Engineer: The site on DinI, from Pasteurellaceae, mixes greasy side chains with charged helical residues and exposed backbone. How does a nanobody cover the first while satisfying the rest?

The target is: MTATIDIRIANMQKMEENKFARMMEIVEQRVGEEFPQTIVRVRKSSSISDINVFGLGKEGKKTVAEFMESLFEEGSAFDELNDEYY

The starting binder is: DVQLVESGGGLVQAGGSLRLSCAASGFSIDLYNMYWGRQAPGKGREWVSGISPTSRTTYYASSVKGRFTISRDNAKNTLYLQMNNLKPEDTALYYCATISIFYRFPGGVPDYWGQGTQVTVSS

The predicted pose of the binder on its target:
């Protein structure tokens, strides 16, 4: 299986590093659960937040982006991180 | 290099229409909430409209609701603002801005913004 989801997240709003690292872990976990049989990587970026999706077809990036949007709109997965900066 | 370039502004009579575009380069807008803001001469900045990555959620300032329509085309990496029934009080520099989805919509500090395009509405 060669499908991959590569997500880079820039800490532009200057979250505390422990919280930022935990947020990335939550994203990796939730994306992996939603898209089983994919290789999911979430990494810090020094400049921009970006997503690269391979192996999920023409609409793959859109599908992953839609899930990501819902994940952050709902926000419950991130409750442990503090609601204010979110 | 990340760049946001607005276009489509100009001089228009009250009641007229304009369509603004914001072309992004150096990144894909897929993970970004996108916004239009404006600044009238001698006044502070105000947010005009916003749109989520998939266009599922939109925001409009009360002063433009029903007259302006925000849209995006992620395949073209471009944001739009259709402005109808323009009024003299809509005269301003219009700029687009981005906030990644990792911060709540609407509201964070923009990651990037463009230089803007001037809209002037004559009576």
């Amino acid at each position: 299986m060669t499908a991959t989801i590569d997500i880079r997240i820039a800490n532009m709003q200057k979250m505390e590093e422990n919280k930022f690292a935990r947020m990335m872990e939550i994203v990796e976990q939730r994306v992996g659960e939603e898209f089983p049989q994919t290789i999911v990587r979430v990494r810090k970026s020094s400049s921009i937040s970006d997503i690269n999706v391979f192996g999920l077809g023409k609409e793959g990036k859109k599908t992953v982006a839609e899930f990501m949007e819902s994940l952050f709109e709902e926000g419950s997965a991130f409750d442990e991180l503090n609601d204010e900066y979110y | 290099d990340v760049q946001l370039v607005e276009s489509g502004g100009g001089l228009v009579q009250a009641g007229g229409s304009l369509r603004l575009s914001c072309a992004a380069s150096g990144f894909s807008i897929d993970l970004y909430n996108m916004y239009w803001g404006r600044q009238a001469p001698g006044k502070g900045r105000e947010w005009v409209s916003g749109i989520s990555p998939t266009s599922r959620t939109t925001y409009y300032a009360s002063s433009v609701k029903g007259r302006f329509t925000i849209s995006r085309d992620n395949a073209k990496n471009t944001l739009y603002l259709q402005m109808n029934n323009l009024k003299p009080e809509d005269t301003a520099l219009y700029y687009c801005a981005t906030i990644s989805i990792f911060y709540r919509f609407p509201g964070g500090v923009p990651d990037y913004w463009g230089q803007g395009t001037q809209v002037t509405v004559s009576s």

Analyst: We can compare mutants, each with the best design so far, the template. Every structure and outcome here is computed, and none is measured. Numbering runs sequentially along each chain, without an antibody scheme.

Engineer: Binder G26 in CDR1 grazes target I48, and binder S100 in CDR3 grazes target S49. How does G26->W + S100->L affect the bound state?

Analyst: It is predicted to be destabilised, so the start remains the template. No reliable pose emerges. Added bulk may crowd the interface, but either swap could be responsible.

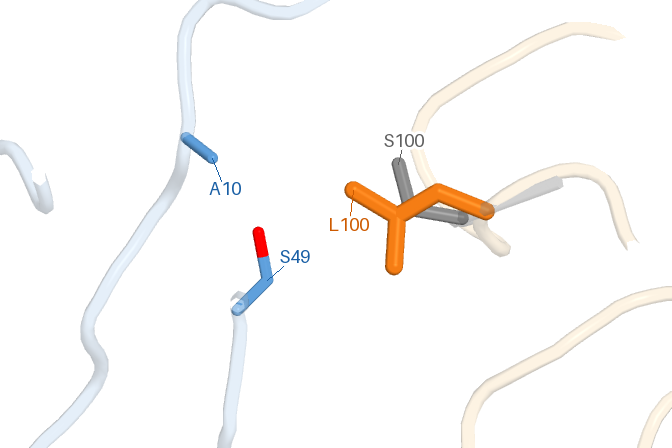
S100->L near target A10 and S49, with the old side chain gray, the new one orange and target residues blue. In every panel, a dashed line is a polar contact in that particular model; the text follows the consensus of the predictions, so the two can differ.

Engineer: In CDR1, D30 lies against target K61 and forms a salt bridge with it. Which way does binding move with D30->G?

Analyst: Neither way, in the prediction, and the template stays. Glycine only brushes target A65, which suggests the bridge is dispensable.

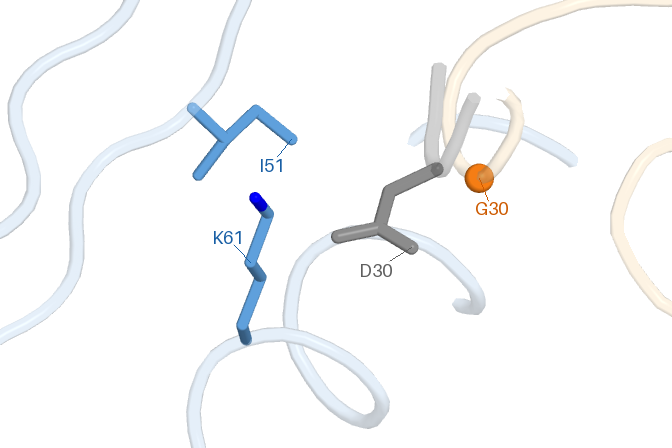
D30->G beside target I51 and K61.

Engineer: T57 in CDR2 hydrogen-bonds to target E73. How does T57->K compare in affinity?

Analyst: It is predicted to match the template closely and is not kept. Lysine rests on E73 and forms a salt bridge, perhaps gaining no more than it costs to strip water from both charges.

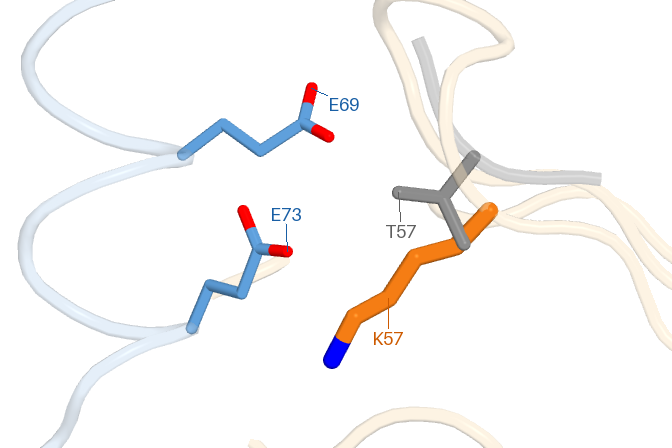
T57->K beside target E69 and E73.

Engineer: P53 in CDR2 leans on target E69, and D111 in CDR3 on target M12. Would P53->T + D111->Y strengthen the grip?

Analyst: No, the modelled grip weakens, and both swaps are dropped. The pose is uncertain, so lost proline rigidity and excess tyrosine bulk are only possible causes.

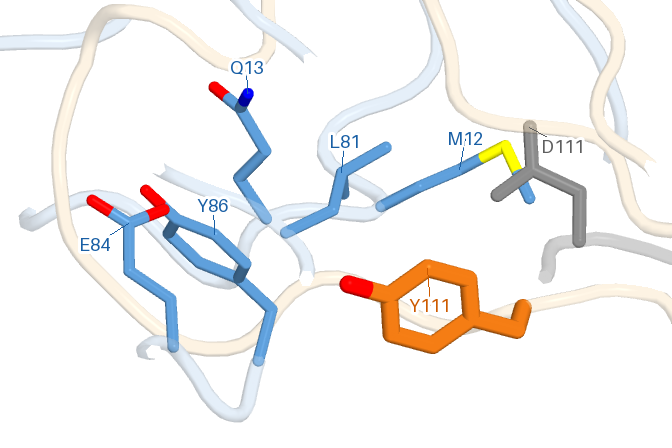
D111->Y among target M12, Q13, L81, E84 and Y86.

Engineer: I101 in CDR3 sits against target M68 and F72. Does I101->F retain less affinity?

Analyst: No, predicted affinity is about the same, so isoleucine stays. The ring meets target I51 and M68, apparently trading one hydrophobic contact for another. Binder D30 stops resting on target K61, and binder Y112 loses its hydrogen bond to the backbone of target S47.

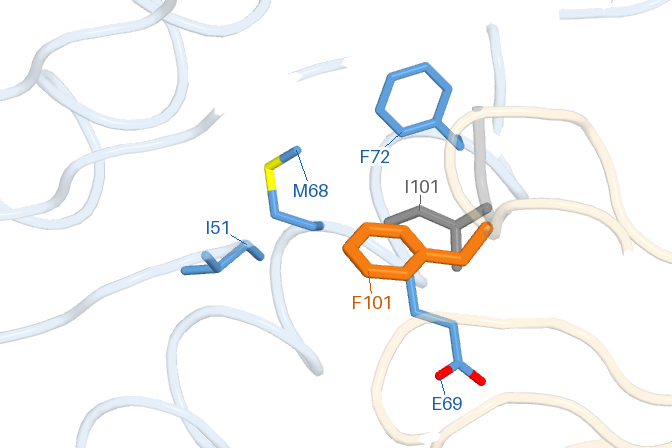
I101->F among target I51, M68, E69 and F72.

Engineer: Binder D30 pairs with target K61, while binder D111 touches target M12. What does D30->N + D111->W do to the bound state?

Analyst: The computed state is destabilised, with no dependable pose, and the template holds. Position 30 tolerates glycine, and both mutants with an aromatic at 111 fare worse, so I suspect 111, though neither mutant isolates it.

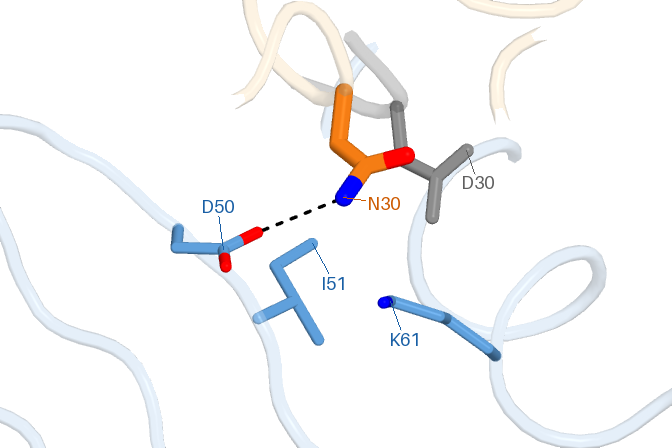
D30->N near target D50, I51 and K61.

Engineer: Binder I101 and F102 both contact target M68 and F72, and F102 also reaches target I9, M23 and S49. Which way does I101->V + F102->W take binding?

Analyst: Downward: predicted binding deteriorates, and neither swap is kept. No trustworthy pose results. Tryptophan may overfill a hydrophobic hollow, or valine may leave a gap.

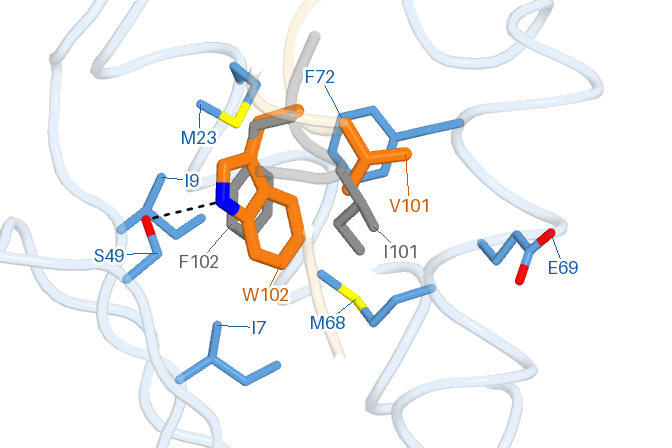
I101->V + F102->W among target I9, M23, S49, M68 and F72.

Engineer: R56 in CDR2 lies along target E69, forms salt bridges with it and target E73, and hydrogen-bonds to target S70. How does R56->K compare?

Analyst: Its predicted affinity is close to the template's, so arginine remains. Lysine merely skims E69, suggesting that this polar network adds little net stability.

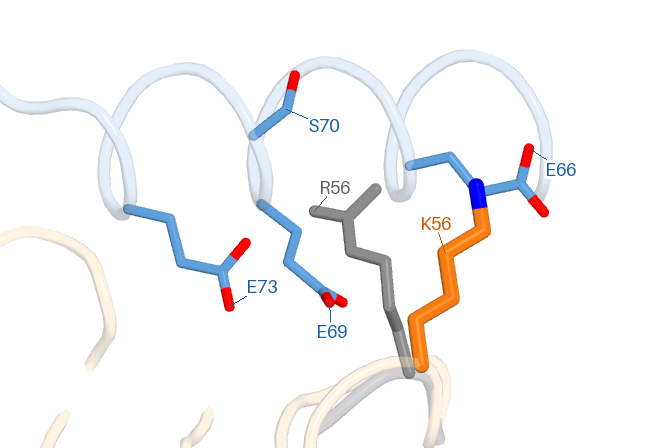
R56->K near target E66, E69, S70 and E73.

Engineer: P106 in CDR3 has no lasting contact with the target. Would P106->F strengthen the grip?

Analyst: Yes, predicted binding strengthens, and this mutant becomes the template. Phenylalanine has no consistent target partner here either, so contacts don't explain the gain. Removing proline might let the loop settle differently.

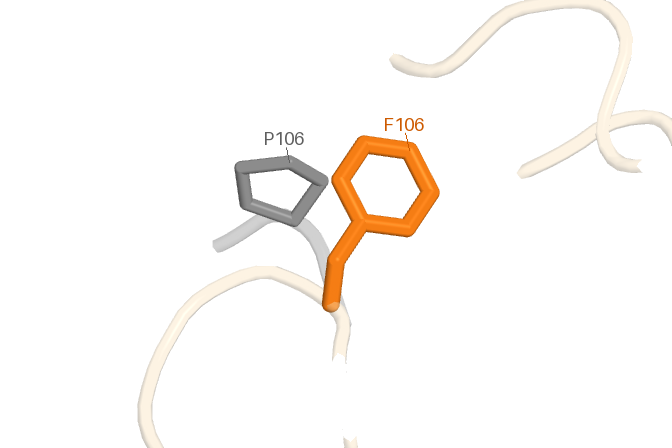
P106->F, with no target residue close enough to draw.

Engineer: Y32 in CDR1 rests on target S49 and hydrogen-bonds to its backbone. Does Y32->W retain less affinity?

Analyst: Yes, far less by prediction, so tyrosine stays. The mutant finds no convincing pose. Tryptophan is larger and lacks the hydroxyl, so it probably cannot reproduce that fit against the backbone.

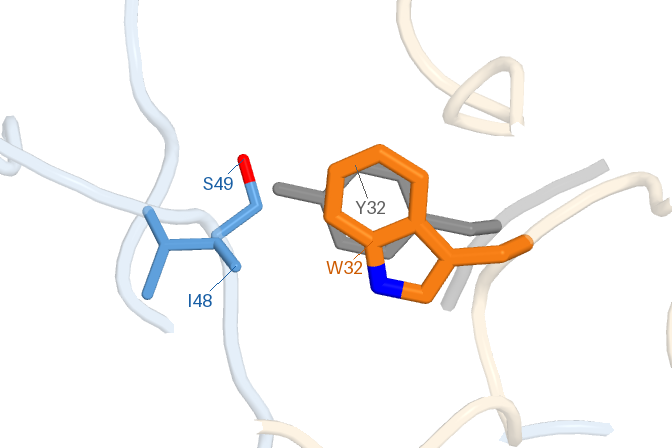
Y32->W beside target I48 and S49.

Engineer: In CDR3, I99 lies against target Q13, which binder G108 just brushes. How does I99->V + G108->L affect the bound state?

Analyst: Its computed stability is essentially unaltered, and the template stands. Valine loses steady contact while leucine settles against Q13, so the effects may cancel.

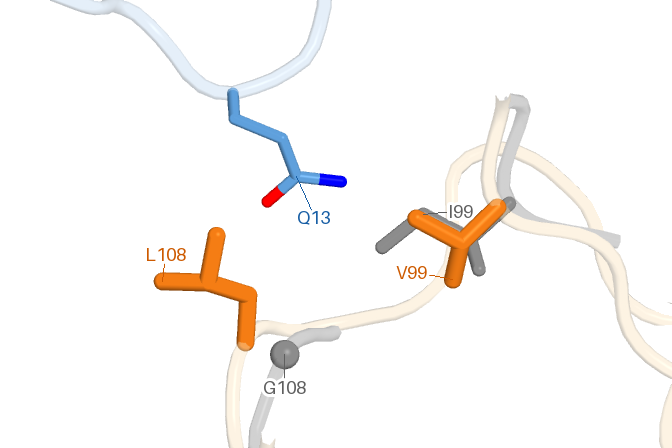
I99->V + G108->L beside target Q13.

Engineer: S52 in CDR2 hydrogen-bonds to target E69, and binder I101 touches target M68. Which way does binding go with S52->K + I101->V?

Analyst: Steeply downward in the prediction, with no reliable pose, so both are discarded. Lysine's charge suits glutamate, but its length may not fit where serine does. Valine could also contribute.

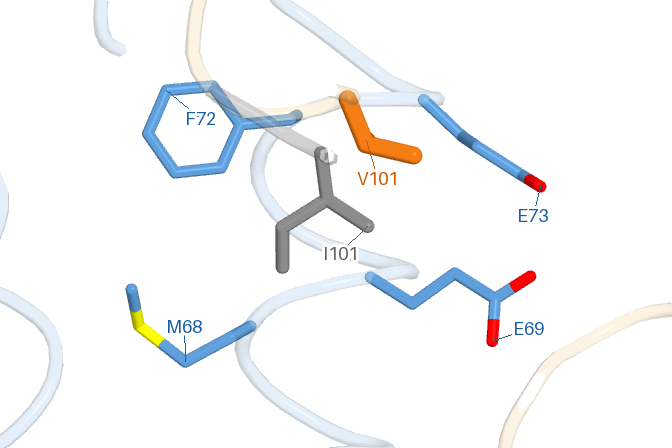
I101->V near target M68, E69, F72 and E73.

Engineer: Binder F102 nestles among target I9, M23, S49, M68 and F72. How does F102->L compare?

Analyst: Its predicted affinity falls far short of the template's, and phenylalanine stays. No clear pose emerges. Leucine is hydrophobic too, so this hollow probably also requires the size and flat shape of a phenyl ring.

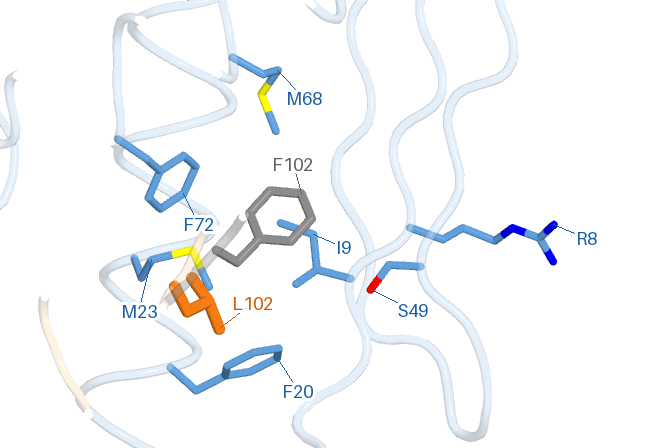
F102->L among target I9, M23, S49, M68 and F72.

Engineer: Y103 in CDR3 hydrogen-bonds to target N11 and the backbone of target A10, and leans on target Q13 and Y85. Would Y103->D strengthen the grip?

Analyst: Yes, modelled binding strengthens greatly, making this the template. Aspartate keeps only the contact with Q13. Binder L31 gains contact with target A65, and binder D30 stops resting on target K61. These changes don't explain so large a gain, though a short polar side chain may suit this target loop.

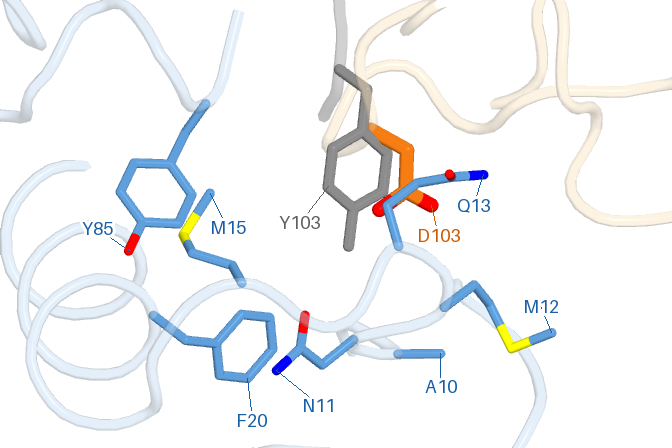
Y103->D near target A10, N11, M12, Q13 and Y85.

Engineer: Binder D30 still has its salt bridge to target K61, while F105 in CDR3 has no regular target partner. Does D30->I + F105->Y retain less affinity?

Analyst: No, it is predicted to hold more, and both swaps join the template. Isoleucine lies against target K61 and A65, while binder L31 leaves A65. Tyrosine meets target F72, G75, F78 and Y85 and hydrogen-bonds to the G75 backbone. Binder D103 gains a hydrogen bond to the backbone of target Q13. Extra burial and backbone pairing plausibly help, but neither swap can take the credit alone.

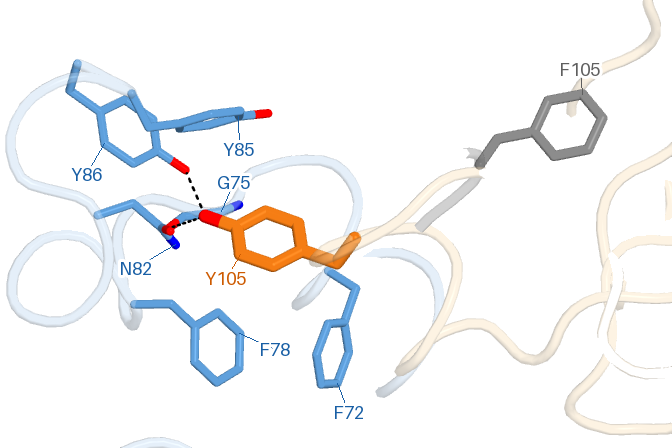
F105->Y near target F72, G75, F78 and Y85, with the old binder laid onto the new pose.

Engineer: Binder D103 now touches target M12 and Q13 and hydrogen-bonds to the backbone of both. What does D103->V do to the bound state?

Analyst: It is predicted to be strongly destabilised, so aspartate stays. Valine still touches Q13, but its side chain cannot hydrogen-bond. Binder R56 settles onto target E69, while binder Y105 loses target F72 and G75, including the backbone bond. Aspartate may therefore help position the neighbouring stretch of CDR3.

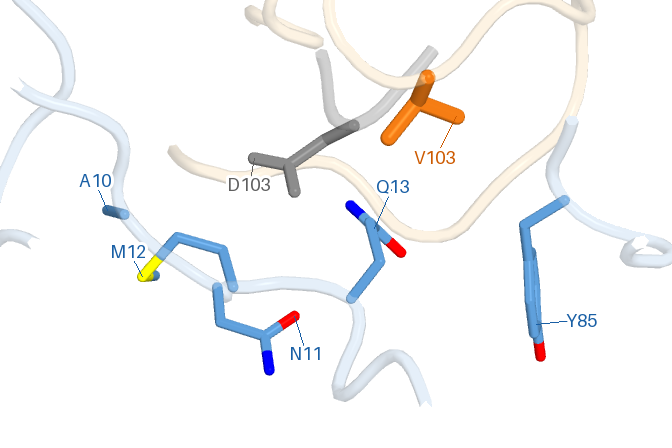
D103->V near target A10, N11, M12, Q13 and Y85.

Engineer: Binder Y32 still lies on target S49, bonded to its backbone. Which way does Y32->I move binding?

Analyst: Downward: predicted binding deteriorates, and the template is unchanged. Isoleucine makes no lasting contact. Binder L31 shifts from target D50 to target A65 and M68. Target M12 gains contact with binder Y112 but loses binder D103, hydrogen bond included. Since tryptophan also falls short, tyrosine's shape and hydroxyl probably matter together.

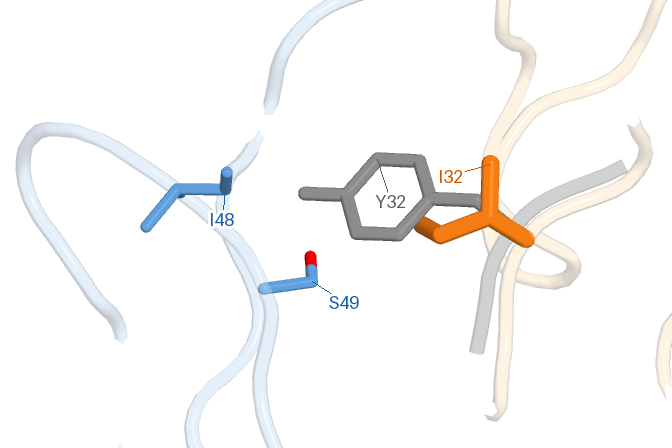
Y32->I beside target I48 and S49.

Engineer: Which design ranks best overall?

Analyst: The one carrying D30->I + Y103->D + F105->Y + P106->F. It is predicted to bind far better than the start, with moderate confidence in its interface. In this complex, binder F106 does reach target M15, M23 and L81.

Its sequence is: DVQLVESGGGLVQAGGSLRLSCAASGFSIILYNMYWGRQAPGKGREWVSGISPTSRTTYYASSVKGRFTISRDNAKNTLYLQMNNLKPEDTALYYCATISIFDRYFGGVPDYWGQGTQVTVSS

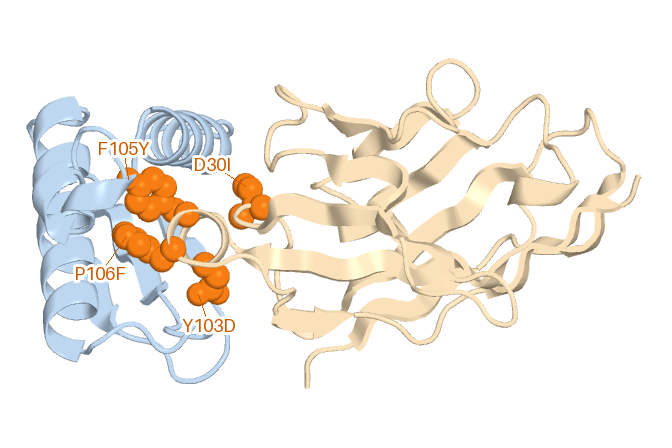
The whole final complex, with the target pale blue, the binder pale orange and side chains that differ from the start as orange spheres.

Engineer: What does this target want from a binder?

Analyst: The predictions favor a CDR3 that combines fitted rings with hydrogen bonds to target backbone. That means phenylalanine at 102 against target I9, M68 and F72, aspartate at 103 for the backbone of target M12 and Q13, and phenylalanine over proline at 106. Tyrosine at 105 and isoleucine at 30 are favored as a pair. CDR1 does best with tyrosine at 32 against target S49, while CDR2 retains small hydroxyl side chains, S52 and T54, bonded to target E69.

Binder position 101 accepts isoleucine or phenylalanine, and adding or removing salt bridges at 30, 56 or 57 changes little by itself. The predictions disfavor leucine at 102, valine at 103, and tryptophan or isoleucine at 32. From paired swaps only, and so less certainly, they also caution against lysine at 52, threonine at 53, valine at 101, and extra bulk at 26, 100, 102 or 111.